# A nanobody at the helix and loop of a DUF3240 protein

The starting design was a 125-residue nanobody set against a helix and a neighbouring loop of its target, a DUF3240 family protein from Alphaproteobacteria (the sequence may be just one domain). All structures and changes in binding here came from a computational model that assesses predicted interfaces, and none was measured.

Target: MGAALCKLTLIYPPASEESLLAVIDELEPALPGFTTLKCDGHGAGFAHASPSERVRGRAERRCLMTVLPEAQAQTLLLTIKQEAPIPSLMYWIEPVNAAGRLQ

Starting nanobody: QVQLVESGGGVVQTGDSLMLSCTVSGHTSNIFILGWFRQTPRKQREFVAAIDSKTDFTIYGNSVKGRFTVSRDNAKNMVYLRMNSLKPEDTAVYFCAVIVRRPGRKRRLGDYDYWGQGTQVTVSS

Here is the predicted structure of the unmutated complex.
């Protein structure tokens, strides 16, 4: 029986993406895959935002999503915390009932 | 080489608190992550909590969040799990475990390098 799956979502400044991907590239086993998106963040997380972002009340962000076993998600978060401290990084974990490739 | 010894297990009643300790010895300077897991006879080993050796950042399994606290004392090489509001479903053998840095090795996900022998916690109704 496989381990319980979850979806890990990370939101972070674009300038931090290279550092984040470097951590991910050094993982064993490799992540089965992940998707990145460009997005805008709203709310109180503007401490590292540019002056124009602070005036508009939003900040450019990147979103990385990956589906993986829960234990791997927790270990990944702690690895990122230690290896690539990224200011303003937000995360959340959601349960996943099923995932797979159709082909 | 790292050795881990858990202590503090026992029999308690629903609603009680208990604190588990894990003594960490050996080459402790390379420890990266310290974690707690639990095992019941019919289930896979379940993640409980973990703490980052560098920053003390903590993360918890969903079933224990808000009730359990992981902490550590570097001077004593100890890791703790304070368990509050215990329920019968918390009954398990509890293990501490660590991930260490190893030169020339990739970072392991989900696999801890060294494990203790476990301590039994039993919560009666």
């Amino acid at each position: 029986m496989g381990a319980a799956l979850c979806k890990l979502t990370l939101i972070y400044p674009p300038a931090s993406e290279e550092s984040l991907l470097a951590v991910i590239d050094e993982l064993e086993p490799a992540l089965p895959g992940f998707t990145t998106l460009k997005c805008d963040g709203h709310g109180a997380g503007f401490a590292h935002a540019s002056p124009s972002e602070r005036v508009r009340g939003r900040a450019e962000r990147r979103c990385l999503m990956t589906v993986l076993p829960e234990a791997q998600a927790q270990t990944l978060l702690l690895t990122i915390k230690q290896e690539a401290p990224i200011p303003s990084l937000m995360y959340w974990i959601e349960p996943v009932n099923a995932a797979g490739r159709l082909q | 080489q790292v050795q881990l010894v858990e202590s503090g297990g026992g029999v308690v009643q629903t609603g009680d608190s208990l604190m588990l300790s894990c003594t960490v010895s050996g080459h402790t300077s390379n420890i990266f992550i310290l974690g707690w897991f639990r095992q019941t006879p019919r289930k896979q080993r379940e993640f409980v909590a973990a703490i980052d050796s560098k920053t003390d950042f903590t993360i918890y399994g969903n079933s224990v969040k808000g009730r359990f606290t992981v902490s550590r004392d570097n001077a004593k090489n100890m890791v703790y799990l304070r368990m509050n509001s215990l329920k019968p479903e918390d009954t398990a053998v509890y293990f501490c475990a660590v991930i260490v840095r190893r030169p020339g090795r990739k970072r392991r996900l989900g696999d801890y390098d060294y494990w203790g022998q476990g301590t039994q916690v039993t919560v009666s109704s």

Residues are numbered sequentially along each chain, without an antibody numbering scheme.

The target's helix from E70 to E83 held most of the contacts. The nanobody's framework residue F47 met Q74, F32 and I33 of CDR1 covered L78, T79 and Q82, and CDR2 lay along Q74, L77, L78, K81 and Q82. CDR3 reached across to the target's E26, L27 and E28, pairing backbone with backbone, while its R101 and R107 formed salt bridges with the target's E83.

## The CDR2 tip and the CDR3 loop

K54→E, in CDR2, was predicted to bind worse than the starting design. The lysine had rested against the target's Q82, and with glutamate the model could not place the nanobody reliably. A negative charge may be unwelcome so near the target's E83.

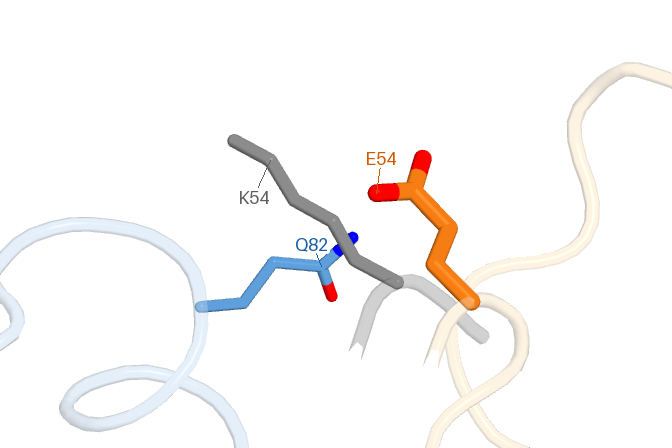
K54→E beside the target's Q82, with the old side chain in gray, the new one in orange and target residues in blue. Throughout, dashed lines are the polar contacts of just the one model drawn; the text counts only contacts that most of the models share.

R107→H + L109→K, both in CDR3, was expected to reduce affinity. R107 had supplied a salt bridge to the target's E83, and L109 had nestled among L27, Q72, T75 and L76. No dependable binding geometry emerged. Either giving up the salt bridge or putting a charge among leucines could have been responsible.

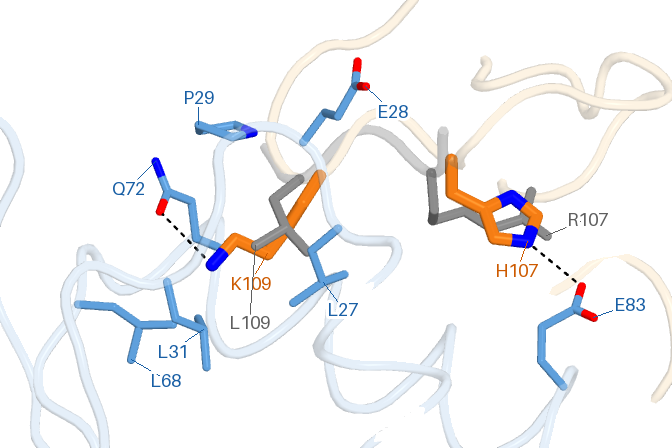
R107→H + L109→K, with target residues including L27, E28, Q72 and E83.

With G110→L in CDR3, the modelled interface improved greatly. Glycine had offered only a backbone hydrogen bond to the target's T75. Leucine kept that bond, paired its backbone with E28 and settled against L27, Q72, T75 and L76, the patch where L109 had started. The nanobody's R107 lost its backbone bonds to E26 and E28, but the added nonpolar contact probably outweighed that. This variant became the running best.

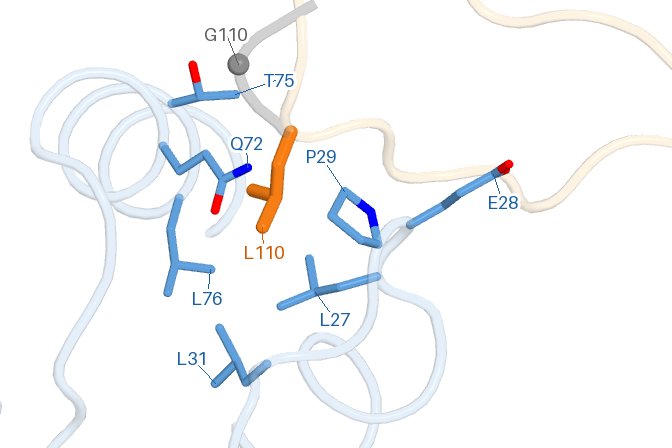
G110→L among the target's L27, E28, Q72, T75 and L76.

## Along the helix and across to E26

I59→F + R105→E left predicted binding about where it was. In CDR2, the phenylalanine kept isoleucine's contacts with the target's Q74, L77 and L78 and also reached Y91. In CDR3, reversing the charge at 105 removed a salt bridge to the target's E28. A gain and a loss may have cancelled, or neither mattered much.

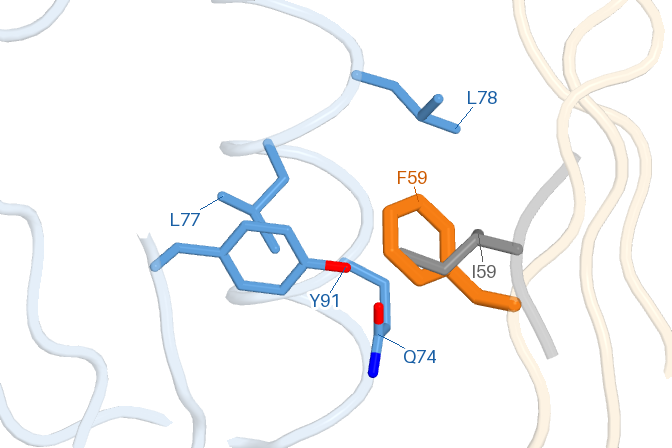
I59→F with the target's Q74, L77, L78 and Y91.

D52→T + R107→F was expected to enhance affinity. In CDR2, threonine gave up aspartate's hydrogen bond to the target's Q82 but touched both Q82 and L78. R107 had by then only grazed the target's E26, whereas phenylalanine lay against V23, E26, L27, T79 and E83 and restored the backbone bonds to E26 and E28.

The nanobody also shifted, and its F32 and S53 gained backbone hydrogen bonds to Q82. Both new side chains plausibly suited their partly nonpolar surroundings, though the credit cannot be divided. The pair joined the running best, in which L109 occupied the patch by the target's L27 and L76, and L110 lay against P29 and Q72.

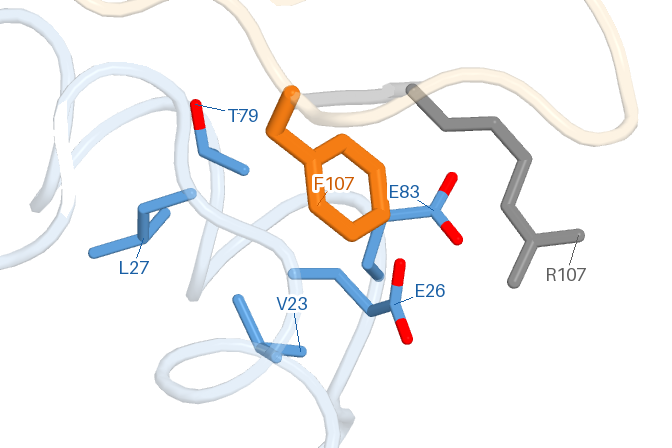
R107→F amid the target's V23, E26, L27, T79 and E83.

By the model, F57→Y + F107→N was about as likely to bind as the running best. In CDR2, tyrosine left the target's L77, L78 and Y91 and touched K81 and Q82. At 107, asparagine kept only the backbone bond to E26. The nanobody moved, bringing framework residues against the target's A3 and A71, which may have compensated. The running best kept both phenylalanines.

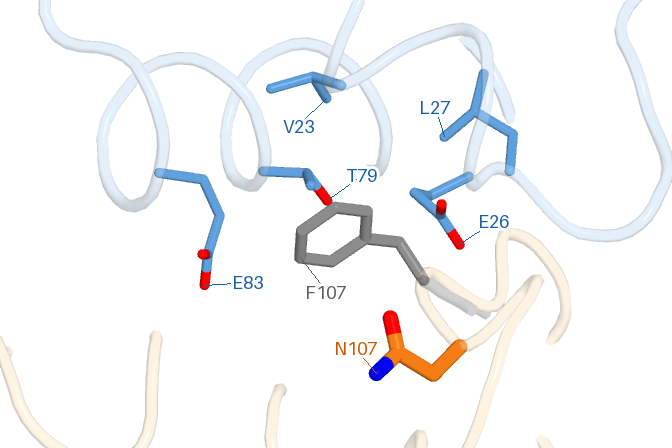
F107→N with the target's V23, E26, L27, T79 and E83.

## CDR3 between the loop and the helix

L110→F was predicted to be harmless but brought no gain, so leucine stayed. The ring kept the contact with the target's Q72 and lost the one with P29. This CDR3 position seemed to have room for a larger hydrophobic side chain without rewarding it.

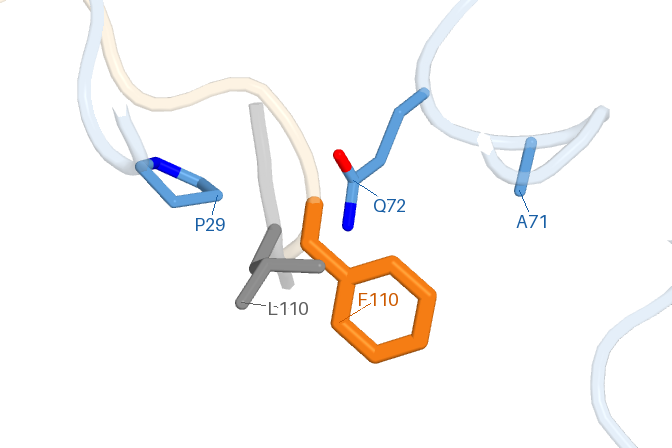
L110→F near the target's P29, A71 and Q72.

The modelled interface deteriorated with L109→D. Leucine had filled the space among the target's L27, Q72, T75 and L76 and bonded to the backbone of E28. Aspartate merely brushed E28 and T75, and the nanobody shifted. A short, charged side chain is costly to bury, which likely made it a poor match for this leucine-lined patch.

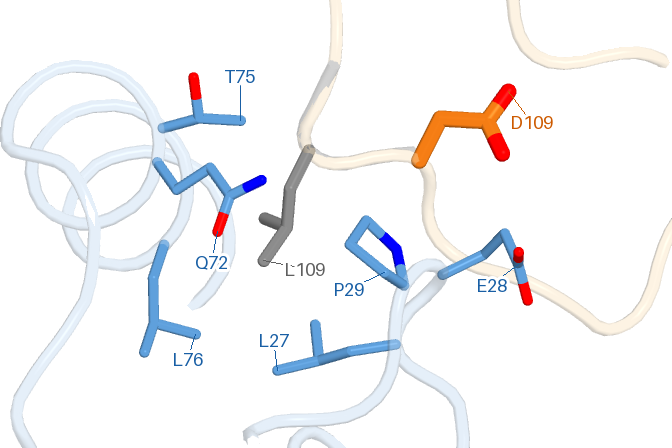
L109→D with the target's L27, E28, Q72, T75 and L76.

## Facing L78, T79 and Q82

T52→H + F107→R was less likely to bind, by the model. Histidine in CDR2 hardly reached the target's L78 and Q82, where threonine had fitted. The returning arginine in CDR3 touched E26 and E28 but lacked phenylalanine's wider contacts and backbone pairing. The nanobody moved, and its F32 and S53 lost their hydrogen bonds to Q82, so both ends of the interface seemed to loosen.

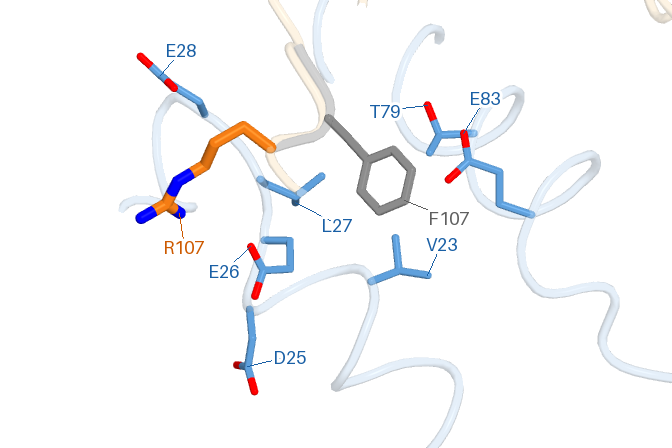
F107→R with target residues including V23, E26, L27, E28 and E83.

For T52→Y + F107→Y, the prediction was much worse binding, and the model found no trustworthy arrangement for the complex. Tyrosine is far larger than the threonine that had sat against the target's L78 and Q82, and at 107 it added a hydroxyl to a ring lying by V23 and L27. Crowding at 52 was a plausible cause, but neither change was tested alone.

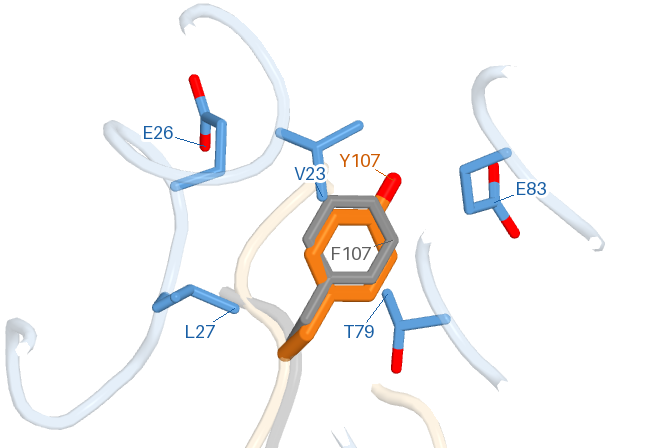
F107→Y beside the target's V23, E26, L27, T79 and E83.

F32→S + I51→W made little difference to expected affinity and was not kept. Serine in CDR1 lost the ring's contacts with the target's T79, Q82 and E83 but preserved the backbone hydrogen bond to Q82. Tryptophan in CDR2, like the isoleucine before it, only skimmed L78. The nanobody's T55 gained hydrogen bonds to K81 and Q82, perhaps making up for the missing ring.

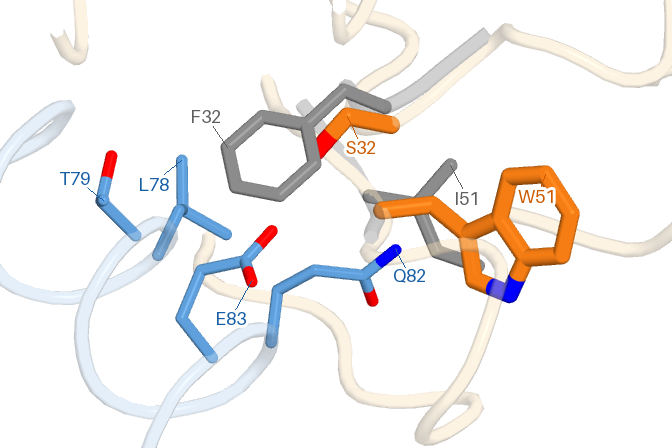
F32→S + I51→W with the target's L78, T79, Q82 and E83.

F32→R + I33→F, both in CDR1, was predicted to be very harmful. F32 had covered the target's T79, Q82 and E83, and I33 had rested on L78, but the variant could not be positioned with any certainty. Since serine had been tolerated at 32, losing that ring was an unlikely sole cause. Arginine's length and charge, or the extra bulk at 33, may have disturbed the fit.

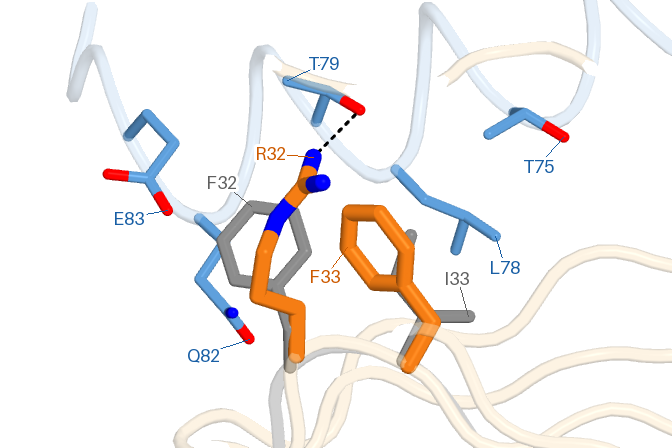
F32→R + I33→F along the target's T75, L78, T79, Q82 and E83.

## The rim by K81 and the patch by L27

T55→V + R108→N was predicted to bind better. Valine in CDR2 leaned on the target's K81, as threonine had. Asparagine in CDR3 stayed at the fringe of E28 and T75, as arginine had, and the nanobody's L110 lost contact with Q72. Valine may suit the hydrocarbon stem of a lysine, but the contacts did not explain the gain. Both changes were carried into the running best.

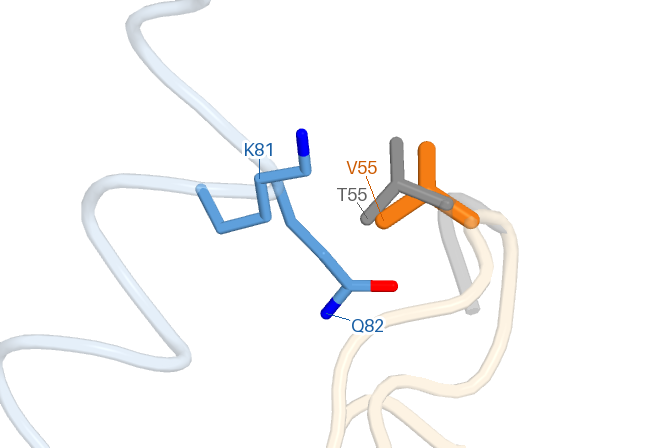
T55→V next to the target's K81 and Q82.

K54→Y + L109→W was expected to reduce affinity sharply. Tyrosine in CDR2 kept the backbone bond to the target's Q82, lay against that residue and hydrogen-bonded to E83. Tryptophan in CDR3 reached further than leucine, to L31 and L68, and bonded to the backbone of P29, but lost the T75 contact and the backbone pairing with E28. More contact did not mean a better prediction, perhaps because the large ring displaced the CDR3 backbone.

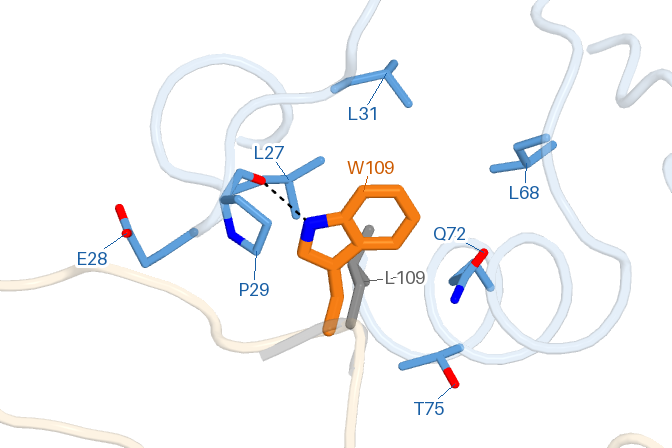
L109→W among the target's L27, E28, P29, L31, L68, Q72 and T75.

## The base of CDR2 and the CDR3 flank

The modelled interface deteriorated badly with A50→P, at the base of CDR2. Alanine had scarcely touched the target's L78, while proline pressed against both Q74 and L78. Further along, the nanobody's F32 and S53 lost their backbone bonds to Q82. Proline is rigid and has no backbone NH, so it may have distorted the strand that supports CDR2.

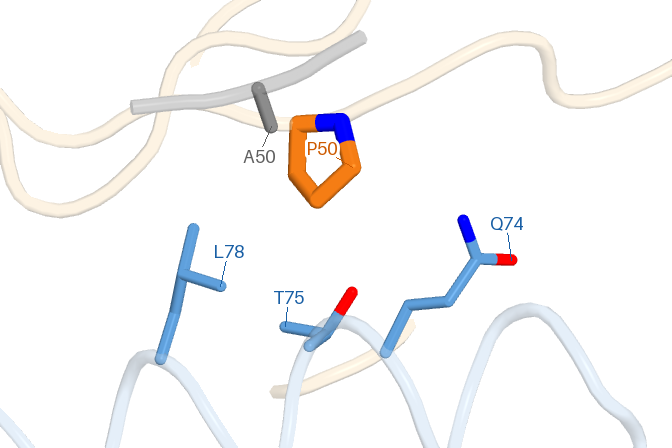
A50→P facing the target's Q74, T75 and L78.

A50→M + L110→I was far less likely to bind, by the model, and yielded no reliable placement. Methionine may have been too long for the space that alanine occupied by the target's L78. In CDR3, isoleucine branches closer to the backbone than the leucine that had touched P29, which could have constrained the loop. The two effects could not be separated.

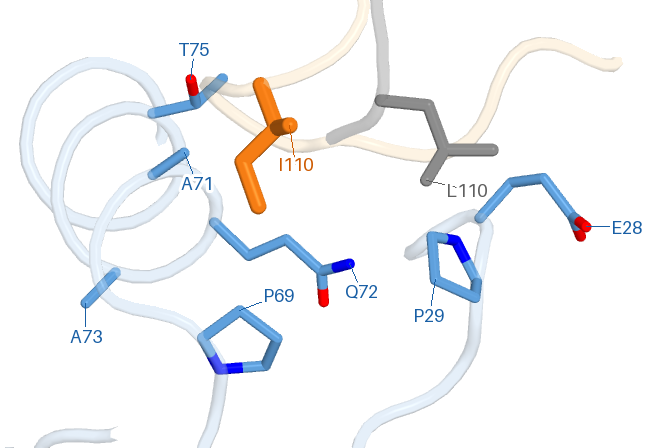
L110→I, with the variant laid onto the earlier design's pose, near the target's E28, P29, Q72 and T75.

F107→K + N108→S, both in CDR3, was predicted to be harmful. Lysine kept the backbone bonds to the target's E26 and E28 and the contacts with T79 and E83, and both it and the nanobody's R101 formed salt bridges with E83. It no longer touched V23, L27 or the side of E26, however. Serine remained as peripheral as asparagine, suggesting that exposed salt bridges were a poor trade for the ring's nonpolar contact.

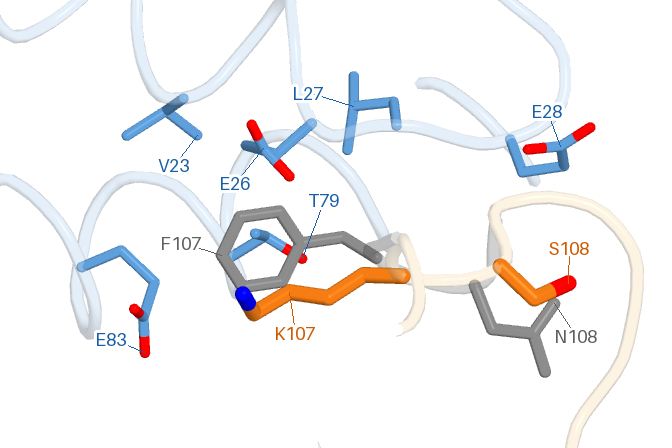
F107→K + N108→S with the target's V23, E26, L27, E28, T79 and E83.

L110→N + Y112→S, also in CDR3, was predicted to bind much worse. Asparagine left the target's P29 and only brushed A71, while serine lost tyrosine's faint contact with T75. The nanobody's F107 also came away from V23, L27 and E83, although R101 gained salt bridges to E26 and E83. The two larger side chains may have helped hold the loop in shape.

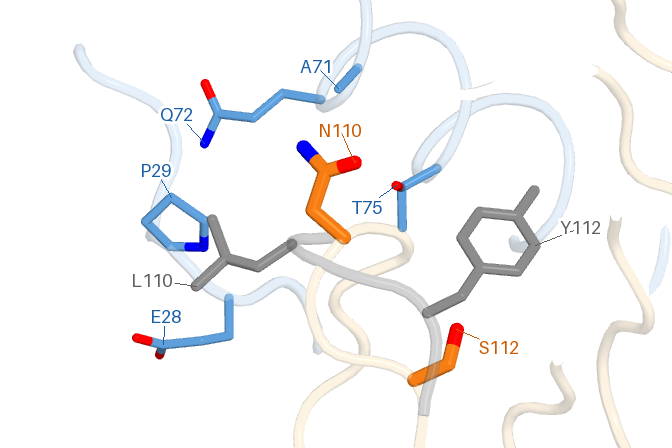
L110→N + Y112→S near the target's E28, P29, A71, Q72 and T75.

## What this target wants

The best design overall carried D52→T + T55→V + R107→F + R108→N + G110→L. It was predicted to bind far better than the start, and the model was confident in its interface.

Final nanobody: QVQLVESGGGVVQTGDSLMLSCTVSGHTSNIFILGWFRQTPRKQREFVAAITSKVDFTIYGNSVKGRFTVSRDNAKNMVYLRMNSLKPEDTAVYFCAVIVRRPGRKFNLLDYDYWGQGTQVTVSS

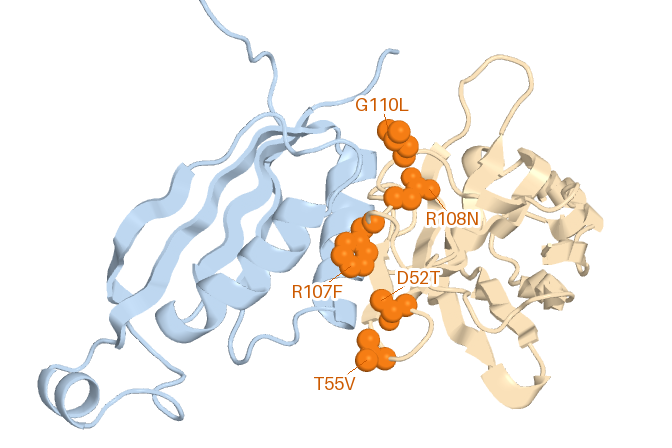
The whole final complex, with the target in pale blue, the nanobody in pale orange and side chains that differ from the start as orange spheres.

The predictions favor a CDR3 that lays hydrophobic side chains between the target's helix and its E26–P29 stretch while pairing with the backbone of E26 and E28. Leucine is preferred at binder position 109, against the target's L27 and L76. Position 110 favors leucine or phenylalanine, and G110→L was the only gain traced to a single change. At 107, phenylalanine covering V23, L27 and T79 is favored, although one variant with asparagine held level.

Along the helix, the predictions favor compact binder residues near L78, namely A50, T52 and I33, with F57 and I59 covering the target's L77 and L78. Backbone hydrogen bonds from binder positions 32, 53 and 54 hold the target's Q82. V55 and N108 were predicted to help as a pair.

The model argues against aspartate at 109, glutamate at 54 and proline at 50. With less certainty, because the changes came in pairs, it also disfavors bulky residues at 33, 50 and 52, lysine or tryptophan at 109, and isoleucine or asparagine at 110. Despite the target's acidic surface, variants that gained salt bridges while losing nonpolar contact in CDR3 were predicted to bind worse.